# A helical minibinder against the proline-rich loops of a fungal aldolase

A lone tyrosine, set on a strand among proline-rich loops, marks this site on the probable mitochondrial 4-hydroxy-2-oxoglutarate aldolase of *Emericella nidulans*. The binder was a helical miniprotein of 73 residues. Nothing here was measured: every structure and every effect on binding is a prediction.

Target sequence: MANRPLVPGVYVPTVAFFAENEDVDVATVEKHAAYLAKSGVAGIVVQGSNGEAVHLDREERNLITSATRHALDSVGATSMPVIVGTGAPSTRETINLCKDAAAAGGDYVLVLPPSYYKSLVSSAALLDHFRAVADASPIPVLIYNFPGASAGLDLSSDDILALSSHPNIIGTKLTCGNTGKLTRIVAQAGPSFLTFGGSCDFTLQTLIGGGAGVIAGTANIIPRACVRIMELYRAGRVEEAQKVQAIVARADWLAIKGGFVAVKSALQSYRGYGQQPRRPCVAPSSEEAAALKEAFSESIELERQLESQ

Starting binder: NPKFFRFLQYLYLQTNGKFTEEMFQELMDQAEGMSGAERREFLEEYLEENGEDLFDDDGENQKARDYFDQLFQ

In silico complex, binder last:
């Protein structure tokens, strides 16, 4: 059972870090987590799509989870939850990853639907999969809806609402961008079910729909800017929130197009640690990295201004 | 126990900071080793004893009791 409440806010699905030989760079994992802990974010997600989850074996997943928990505790962020991506192609393996996540210090699991064999999995079987995972998981489950990473599988609000009645399914991450679906879920799923947007480019729209916040890859590089949208909205300063949202949305488009490759490149350029993606993914060329650096400069300038306040 | 955790999550989200993380952890610790039935009774007593202090008014306290009943049904 998780020891930490799941709170509304910005969650960072951290990128993975590798040494030159592609071993997990534990020191950089811890460094980044400690940095994020001071930025006003509500928590960290490991082994999300931005975390190169499918590039990792089970020992590496557990190492990243435990290193992240250790780093948060080391800087006094003992109440900050760690959410662990545990989606796998079979129900059996998904359950094993959920048990591993709990043992490694994870507080919640984030479960992407299986999609490799999606033509052989009925809608009913998919819902039964989530129910079986929730039955067996020692820590609470969030449903991860991301058609771009699920071969086009897009869970409906009816599907998610049906699953929300399971007591161990406590929330969802919606990377589909459908804020109407988000609103329908928020309105009907009950007061203890948390609905997160899956990208920071629709943070304000998520909040207007009653959502709890976002789980957003671009928050690896501009976490304070992402948090600022929520702060302004909660303070009733909607026009100011819209201006920050526009800057964040322009930055997020770069991360949407380039994925974790672009995010890691920006981290390298601006913080001195991003390193290489694991093969077969490759870092941008030096020309592409310079272009990404320039393209992120607007949002980074805002981030630095917020950091100095 | 998922229902126990989910009700603590409700208290955390719905009491405007009156149910704190310390209280969350304390109840988790106190309930360690309890059966599902014992956890239900424990929460019911907790809500009876503390509901007036946790919620802004009787209406919100009643909503919490209704949700408790729905969840542990």
């Amino acid at each position: 059972m998780a020891n930490r409440p799941l709170v509304p806010g910005v969650y960072v699905p951290t990128v993975a870090f590798f040494a030159e030989n592609e071993d997990v760079d534990v020191a950089t994992v811890e460094k980044h987590a400690a940095y994020l802990a001071k930025s006003g974010v509500a928590g960290i997600v490991v082994q999300g799509s931005n975390g190169e989850a499918v590039h990792l074996d089970r020992e590496e997943r557990n190492l990243i989870t435990s290193a992240t928990r250790h780093a948060l505790d080391s800087v006094g962020a003992t109440s900050m939850p760690v959410i662990v991506g545990t989606g796998a192609p079979s129900t059996r393996e998904t359950i094993n990853l959920c048990k591993d996540a709990a043992a490694a210090g994870g507080d919640y699991v984030l479960v992407l639907p299986p999609s490799y064999y999606k033509s052989l999995v009925s809608s009913a079987a998919l819902l039964d999969h989530f129910r079986a995972v929730a039955d067996a998981s020692p820590i609470p489950v969030l449903i991860y809806n991301f058609p771009g990473a699920s071969a086009g599988l897009d869970l409906s609000s009816d599907d998610i609402l049906a699953l929300s009645s399971h007591p161990n399914i406590i929330g969802t991450k919606l990377t589909c961008g459908n804020t109407g679906k988000l609103t329908r879920i928020v309105a009907q799923a009950g007061p203890s079910f948390l609905t997160f947007g899956g990208s920071c480019d629709f943070t304000l729209q998520t909040l207007i729909g009653g959502g709890a916040g976002v789980i957003a890859g671009t928050a690896n590089i501009i976490p304070r800017a992402c948090v600022r949208i929520m702060e302004l909205y909660r303070a009733g300063r909607v026009e100011e929130a819209q201006k920050v949202q526009a800057i964040v949305a322009r930055a997020d488009w770069l991360a949407i197009k380039g994925g974790f490759v672009a995010v890691k490149s920006a981290l390298q350029s601006y913080r001195g640690y991003g390193q290489q993606p694991r093969r077969p993914c490759v870092a941008p060329s030096s020309e592409e990295a310079a272009a990404l650096k320039e393209a992120f400069s607007e949002s980074i300038e805002l981030e630095r201004q917020l950091e100095s306040q | 126990n998922p229902k126990f955790f989910r009700f603590l999550q409700y208290l955390y989200l719905q009491t405007n900071g009156k149910f704190t993380e310390e209280m969350f952890q304390e109840l988790m610790d106190q309930a360690e080793g309890m059966s599902g039935a014992e956890r239900r009774e424990f929460l019911e007593e907790y809500l009876e004893e503390n509901g007036e202090d946790l919620f802004d008014d009787d209406g919100e306290n009643q909503k919490a009791r209704d949700y408790f009943d729905q969840l542990f049904q």

The binder's first helix lay across the site, its second followed the target's N-terminal segment, and its fourth contributed Tyr67. Each variant was built on the running best and compared with it. Edited residues always belong to the binder, and the partners named for them belong to the target.

## The first helix and the loops beneath it

The first variant was R6L+Y10L+Q25R. Arg6 had hydrogen-bonded to Ser192 and the backbone of Ser164, His166 and Ile169, Tyr10 had rested on Pro191, and Gln25 had bonded to the Asn3 backbone. The predicted effect on binding was severely detrimental, and no reliable pose emerged. Leucine cannot replace arginine's hydrogen bonds, a plausible cause, though the edits were not separated.

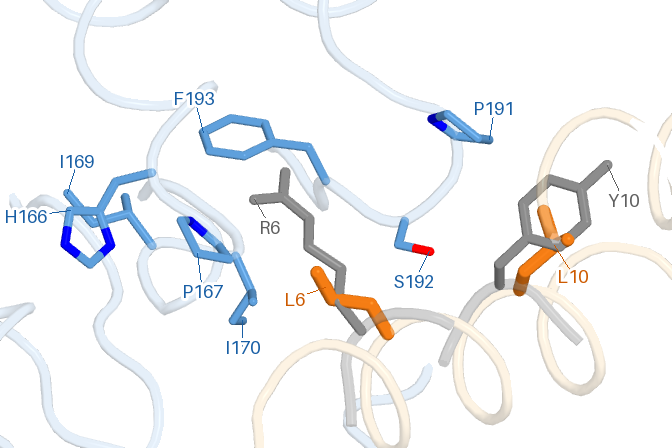
R6L and Y10L near the target's His166, Ile169 and Pro191, with old side chains gray, new ones orange and target residues blue. Dashes in these pictures mark polar contacts in a single prediction; some don't hold up in repeat predictions, and the text doesn't count them.

In F5H+R39E, the outgoing Phe5 had lain against Ala2, Tyr108 and Pro140, while Arg39, on the third helix, had no lasting partner. Predicted affinity rose, and this became the running best. His5 kept those neighbors, reached Met1 and hydrogen-bonded to Tyr108; Glu39 stayed clear of the target. The binder's Phe24 also gained contact with Asn3 and Arg4, and its Met28 with Asn3. A ring that both packs and hydrogen-bonds probably suits the tyrosine, although R39E may have contributed.

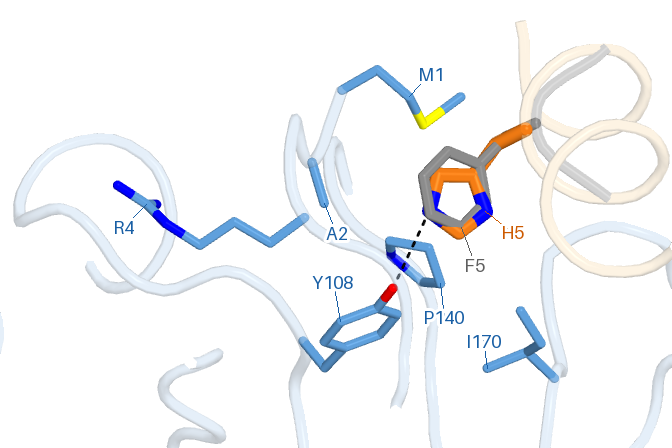
F5H beside the target's Met1, Ala2, Tyr108 and Pro140.

N1H+Y10L replaced Asn1, which had grazed Met1, and Tyr10, which had covered Pro191. The computed verdict was unfavorable. His1 found no stable partner, while Leu10 still met Pro191. Aromatic rings stack well on proline, which may explain the loss, but N1H cannot be excluded.

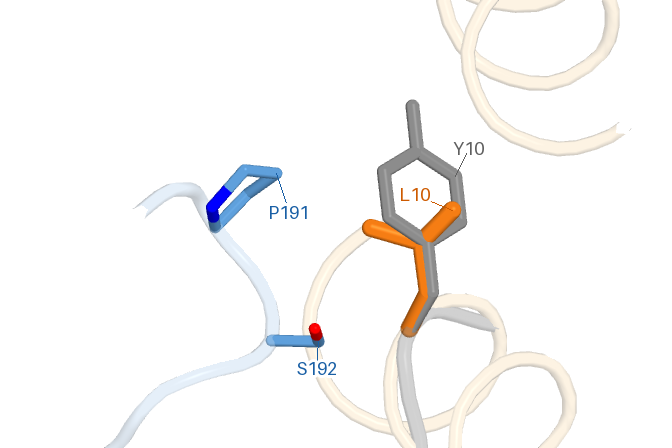
Y10L beside the target's Pro191 and Ser192.

Q14K+F72Y changed Gln14, hydrogen-bonded to the Pro191 backbone, and Phe72, which had no regular contact. The predicted effect was essentially neutral, so neither edit was kept. Lys14 leaned on Pro191 without the hydrogen bond, and Tyr72 remained uninvolved, suggesting that this bond was replaceable.

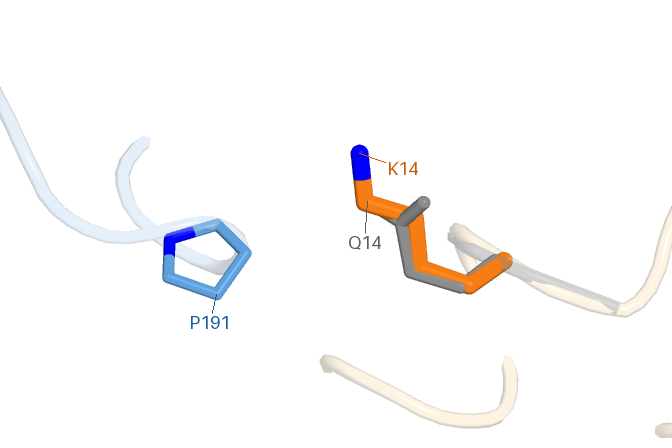
Q14K beside the target's Pro191.

In L13K+Q25E, Leu13 had nestled among Pro8, Ser192 and Leu194, and Gln25 had skimmed Asn3, Arg4, Thr78 and Ser79. Against the running best, modelled affinity fell sharply. Lys13 still touched Leu194 but left Pro8 and bonded to the Pro191 backbone, while Glu25 bonded to Ser79. The binder's Arg6 and Gln9 both lost Ile170, though Arg6 gained contact with Pro167. The new hydrogen bonds apparently could not offset poorer packing, perhaps caused by a charge entering a largely nonpolar patch.

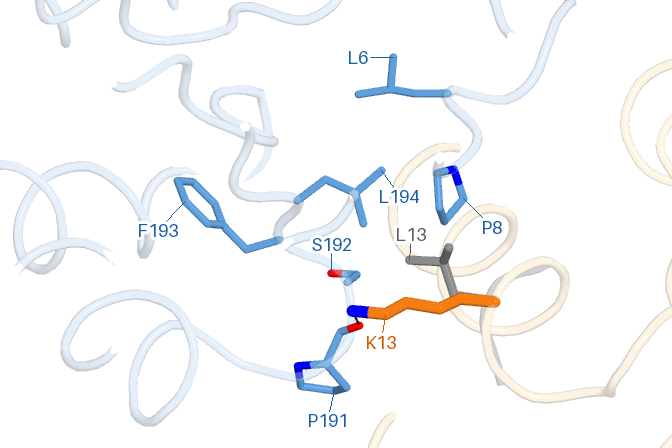
L13K among the target's Pro8, Pro191, Ser192 and Leu194.

R6E+F24L removed Arg6, whose backbone partners by then included Pro167, and Phe24, which had spanned Asn3, Arg4 and Pro5. The predicted verdict was strongly unfavorable, with no dependable placement of the binder. Backbone carbonyls need hydrogen-bond donors, and glutamate offers none; the smaller side chain at 24 may have compounded the problem.

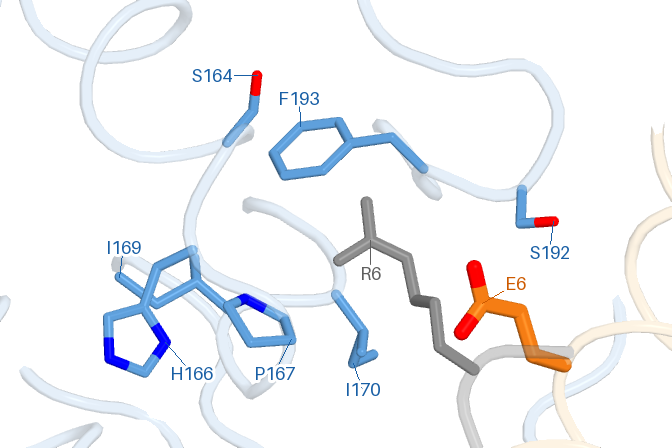
R6E near the target's Ser164, His166, Pro167 and Ile169.

## The target's N-terminal segment and its neighbors

Q9V+F24W+Y67W altered residues on three helices. Gln9 had bonded to the Leu6 backbone and touched Ile170 and Leu194, Phe24 had covered Asn3 through Pro5, and Tyr67 had met Pro191 and bonded to Ser192. The computed effect was very detrimental. Val9 reached only Ser192, Trp24 kept Pro5 and bonded to the Asn3 backbone, and Trp67 retained packing without the hydrogen bond. The binder's Arg6 also lost Pro167 and Ile170. Valine is short and nonpolar, so it probably could not do glutamine's job, but the blame may be shared.

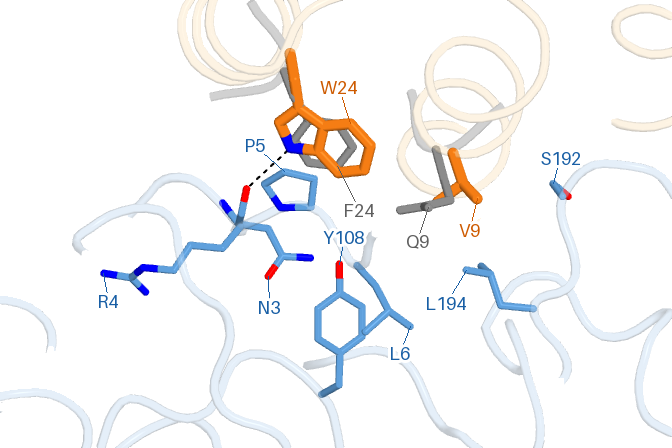
F24W and Q9V near the target's Asn3, Pro5, Leu6 and Ser192.

For M28L+D29E, the original Met28 had lain along Met1 and Asn3, and Asp29 had brushed Asn3. Predicted affinity dropped below the running best. Leu28 touched Ala2 instead, and Glu29 had no persistent contact. The binder's Phe24 lost Asn3, although its Gln25 regained a backbone bond there. Flexible methionine may follow this chain end better than branched leucine.

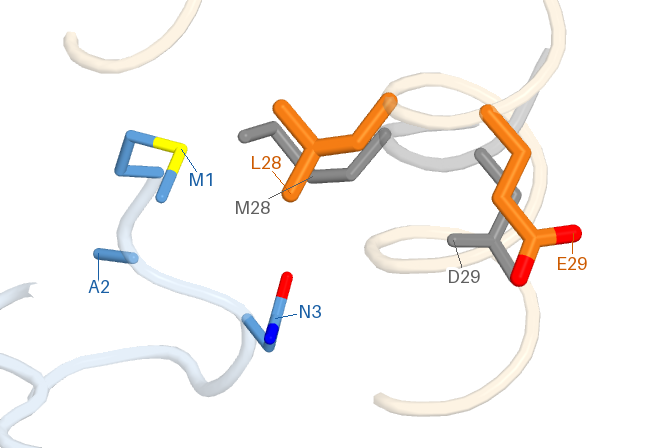
M28L and D29E beside the target's Met1, Ala2 and Asn3.

R6E+L13A+E21L exchanged Arg6 at its backbone cluster, Leu13 at Pro8 and Leu194, and Glu21 against Pro5 and Ser79. The modelled verdict was heavily unfavorable, and the binder could not be placed with confidence. Losing both arginine's donors and leucine's bulk could account for that, leaving E21L impossible to judge.

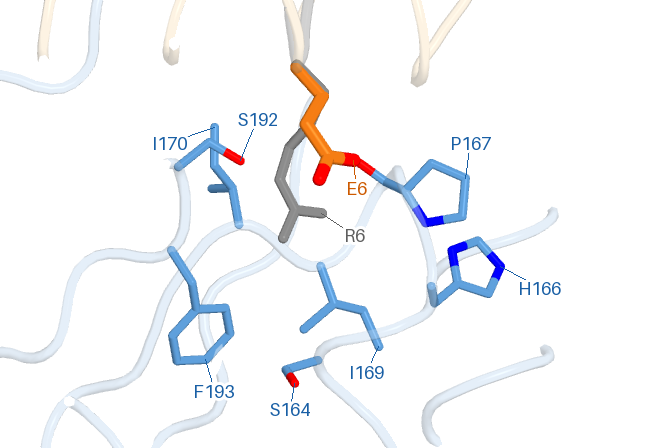
R6E near the target's Ser164, His166 and Ile169, with the variant laid onto the earlier design's pose.

L13Q+F24V took Leu13 from the Pro8 and Leu194 patch and Phe24 from the stretch ending at Pro5. The expected effect on binding was again severely detrimental, with no credible pose. Although Arg6 remained in the binder, it apparently could not make up for the loss of hydrophobic packing.

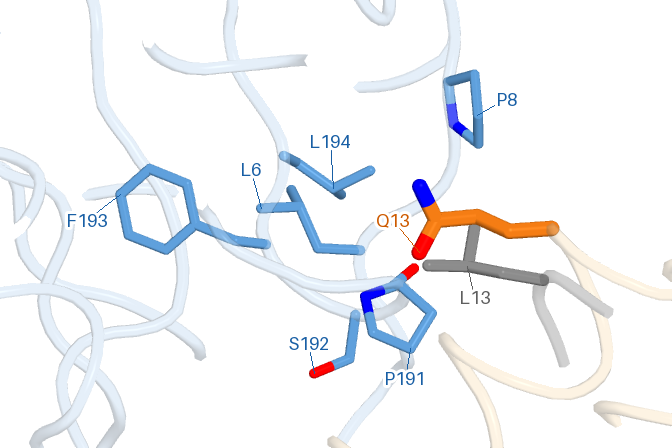
L13Q among the target's Pro8, Ser192 and Leu194.

In N1S+Y12N, Asn1 had only brushed Met1, while Tyr12 had rested against Pro5 and Val7. Predicted affinity stayed near baseline, and the running best was retained. Ser1 made no consistent contact, Asn12 kept only Pro5, and the binder's Gln9 lost Ile170. The contacts do not explain why these losses cost so little.

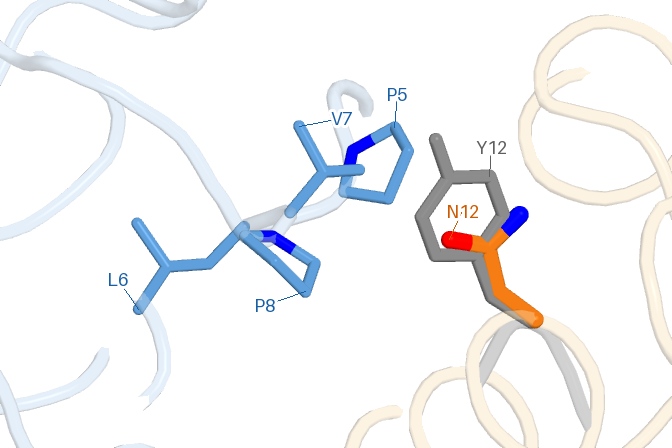
Y12N beside the target's Pro5 and Val7.

## Across the site, from Pro167 to Pro5

P2M+L13A+E21G replaced Pro2, which had sat against Pro167 and Asn168, along with Leu13 at Pro8 and Leu194, and Glu21 at Pro5 and Ser79. The computed verdict was strongly unfavorable, and no trustworthy pose was found. Alanine probably left the nonpolar patch uncovered, while glycine may have loosened the second helix. The share due to P2M is unknown.

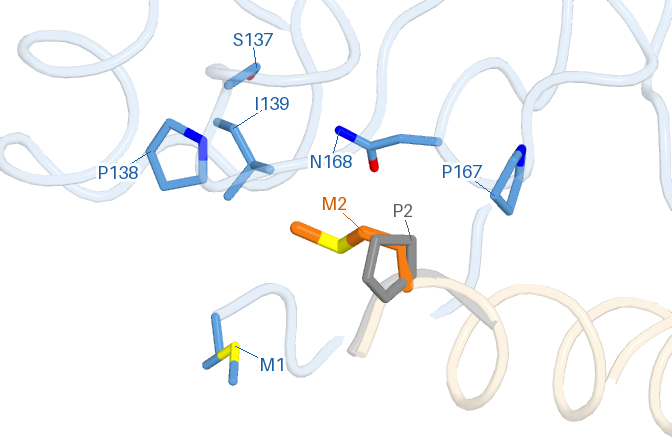
P2M near the target's Pro167 and Asn168.

R6I+Y12F+L13V changed Arg6 at the loop backbone, Tyr12 at Pro5 and Val7, and Leu13 at Pro8 and Leu194. The predicted effect was severely detrimental, leaving the pose uncertain. Isoleucine's side chain donates no hydrogen bonds and valine reaches less far than leucine, so the result said little about Y12F.

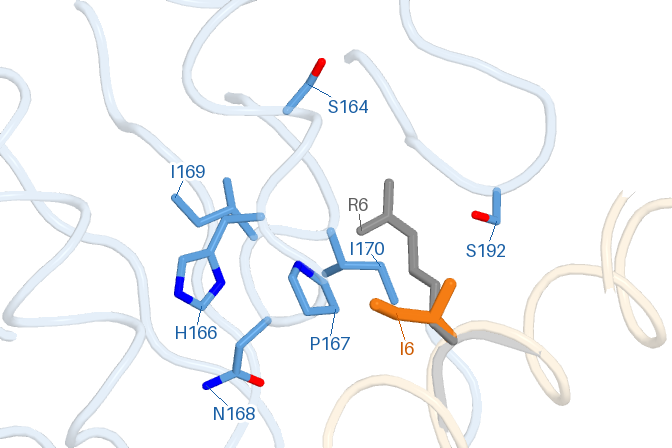
R6I near the target's Ser164, His166 and Ile169, with the variant laid onto the earlier design's pose.

In H5V+E21D+Q25E, His5 had bonded to Tyr108 and touched Met1, Ala2 and Pro140. Glu21 had met Pro5 and Ser79, and Gln25 had lightly contacted Asn3, Arg4, Thr78 and Ser79. Modelled affinity fell far below the running best. Val5 only grazed Asn3 and Pro140, Asp21 kept Pro5, and Glu25 bonded to Ser79. The binder's Arg6 and Gln9 lost Ile170. Removing the ring is a likely cause, but the same Ile170 losses had accompanied Q25E before, so that edit is also suspect.

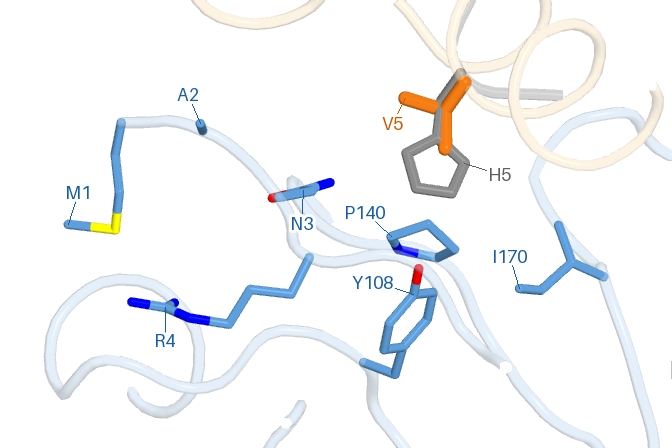
H5V near the target's Asn3, Tyr108 and Pro140.

N1S+Y12F+E21V replaced Asn1 at the fringe of Met1, Tyr12 on Pro5 and Val7, and Glu21 on Pro5 and Ser79. The predicted verdict was favorable, making this the running best. Ser1 still skimmed Met1, Phe12 kept both partners, and Val21 retained only Pro5. The binder's Gln25 regained its bond to the Asn3 backbone, while its Met28 lost Asn3. A less polar cover over Pro5 may have helped, though no edit was isolated.

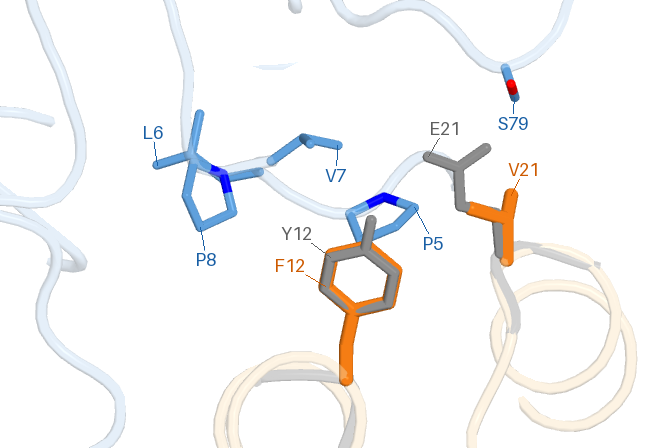
Y12F and E21V around the target's Pro5, Val7 and Ser79.

P2D+R6H changed Pro2, against Pro167 and Asn168, and Arg6, bonded to the neighboring backbone and Ser192. The computed effect was severely detrimental, with no convincing pose. Histidine can donate hydrogen bonds but probably lacks the reach to bridge these loops; the aspartate may also have hurt.

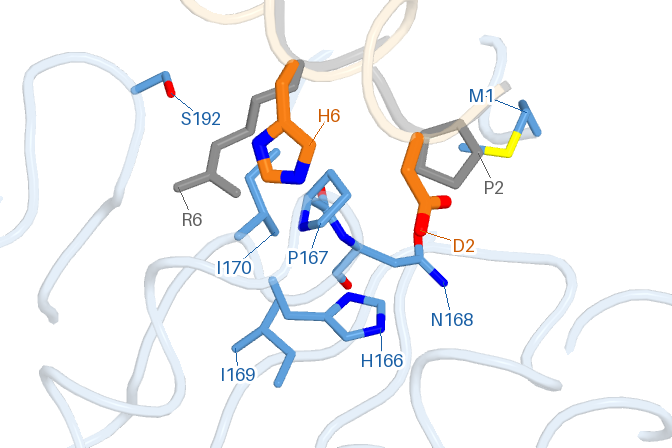
R6H and P2D near the target's His166, Pro167 and Asn168, with the variant laid onto the earlier design's pose.

## The interface as a whole

The best design carried F5H+R39E and N1S+Y12F+E21V. It was predicted to bind far better than the starting binder, with a confidently modelled interface.

Final binder: SPKFHRFLQYLFLQTNGKFTVEMFQELMDQAEGMSGAEEREFLEEYLEENGEDLFDDDGENQKARDYFDQLFQ

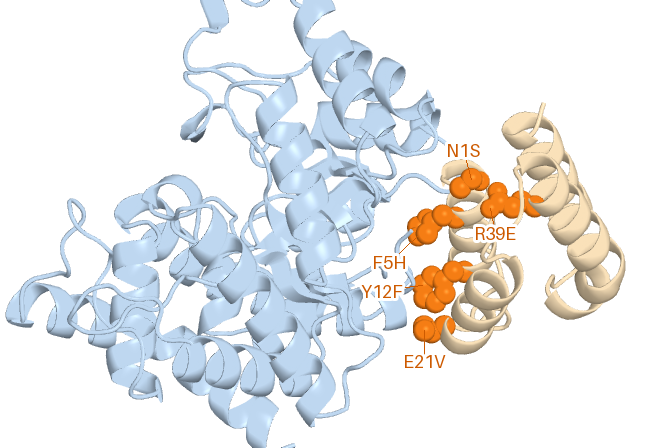
The final complex, with the target pale blue, the binder pale orange and side chains that differ from the start as orange spheres.

The predictions favor a long hydrogen-bond donor, arginine, at binder position 6, facing the target's backbone from Ser164 to Ile169. They also favor leucine at 13, against the target's Pro8 and Leu194. Every variant that replaced either fared far worse, though always with other edits present.

Around these, the modelled preference is for histidine at 5 beside the target's Tyr108, glutamine at 9 for its Leu6 backbone, and tyrosines at 10 and 67 by its Pro191. The target's N-terminal segment appears to suit nonpolar cover from the binder's Phe12, Val21, Phe24 and Met28, with Gln25 bonding to the backbone. Positions 12 and 14 seem the more forgiving of the contacts. The predictions argue against acidic, aliphatic or shorter residues at 6, small or polar ones at 13, valine at 5 or 9, and trading packing for hydrogen bonds at the edge of the site.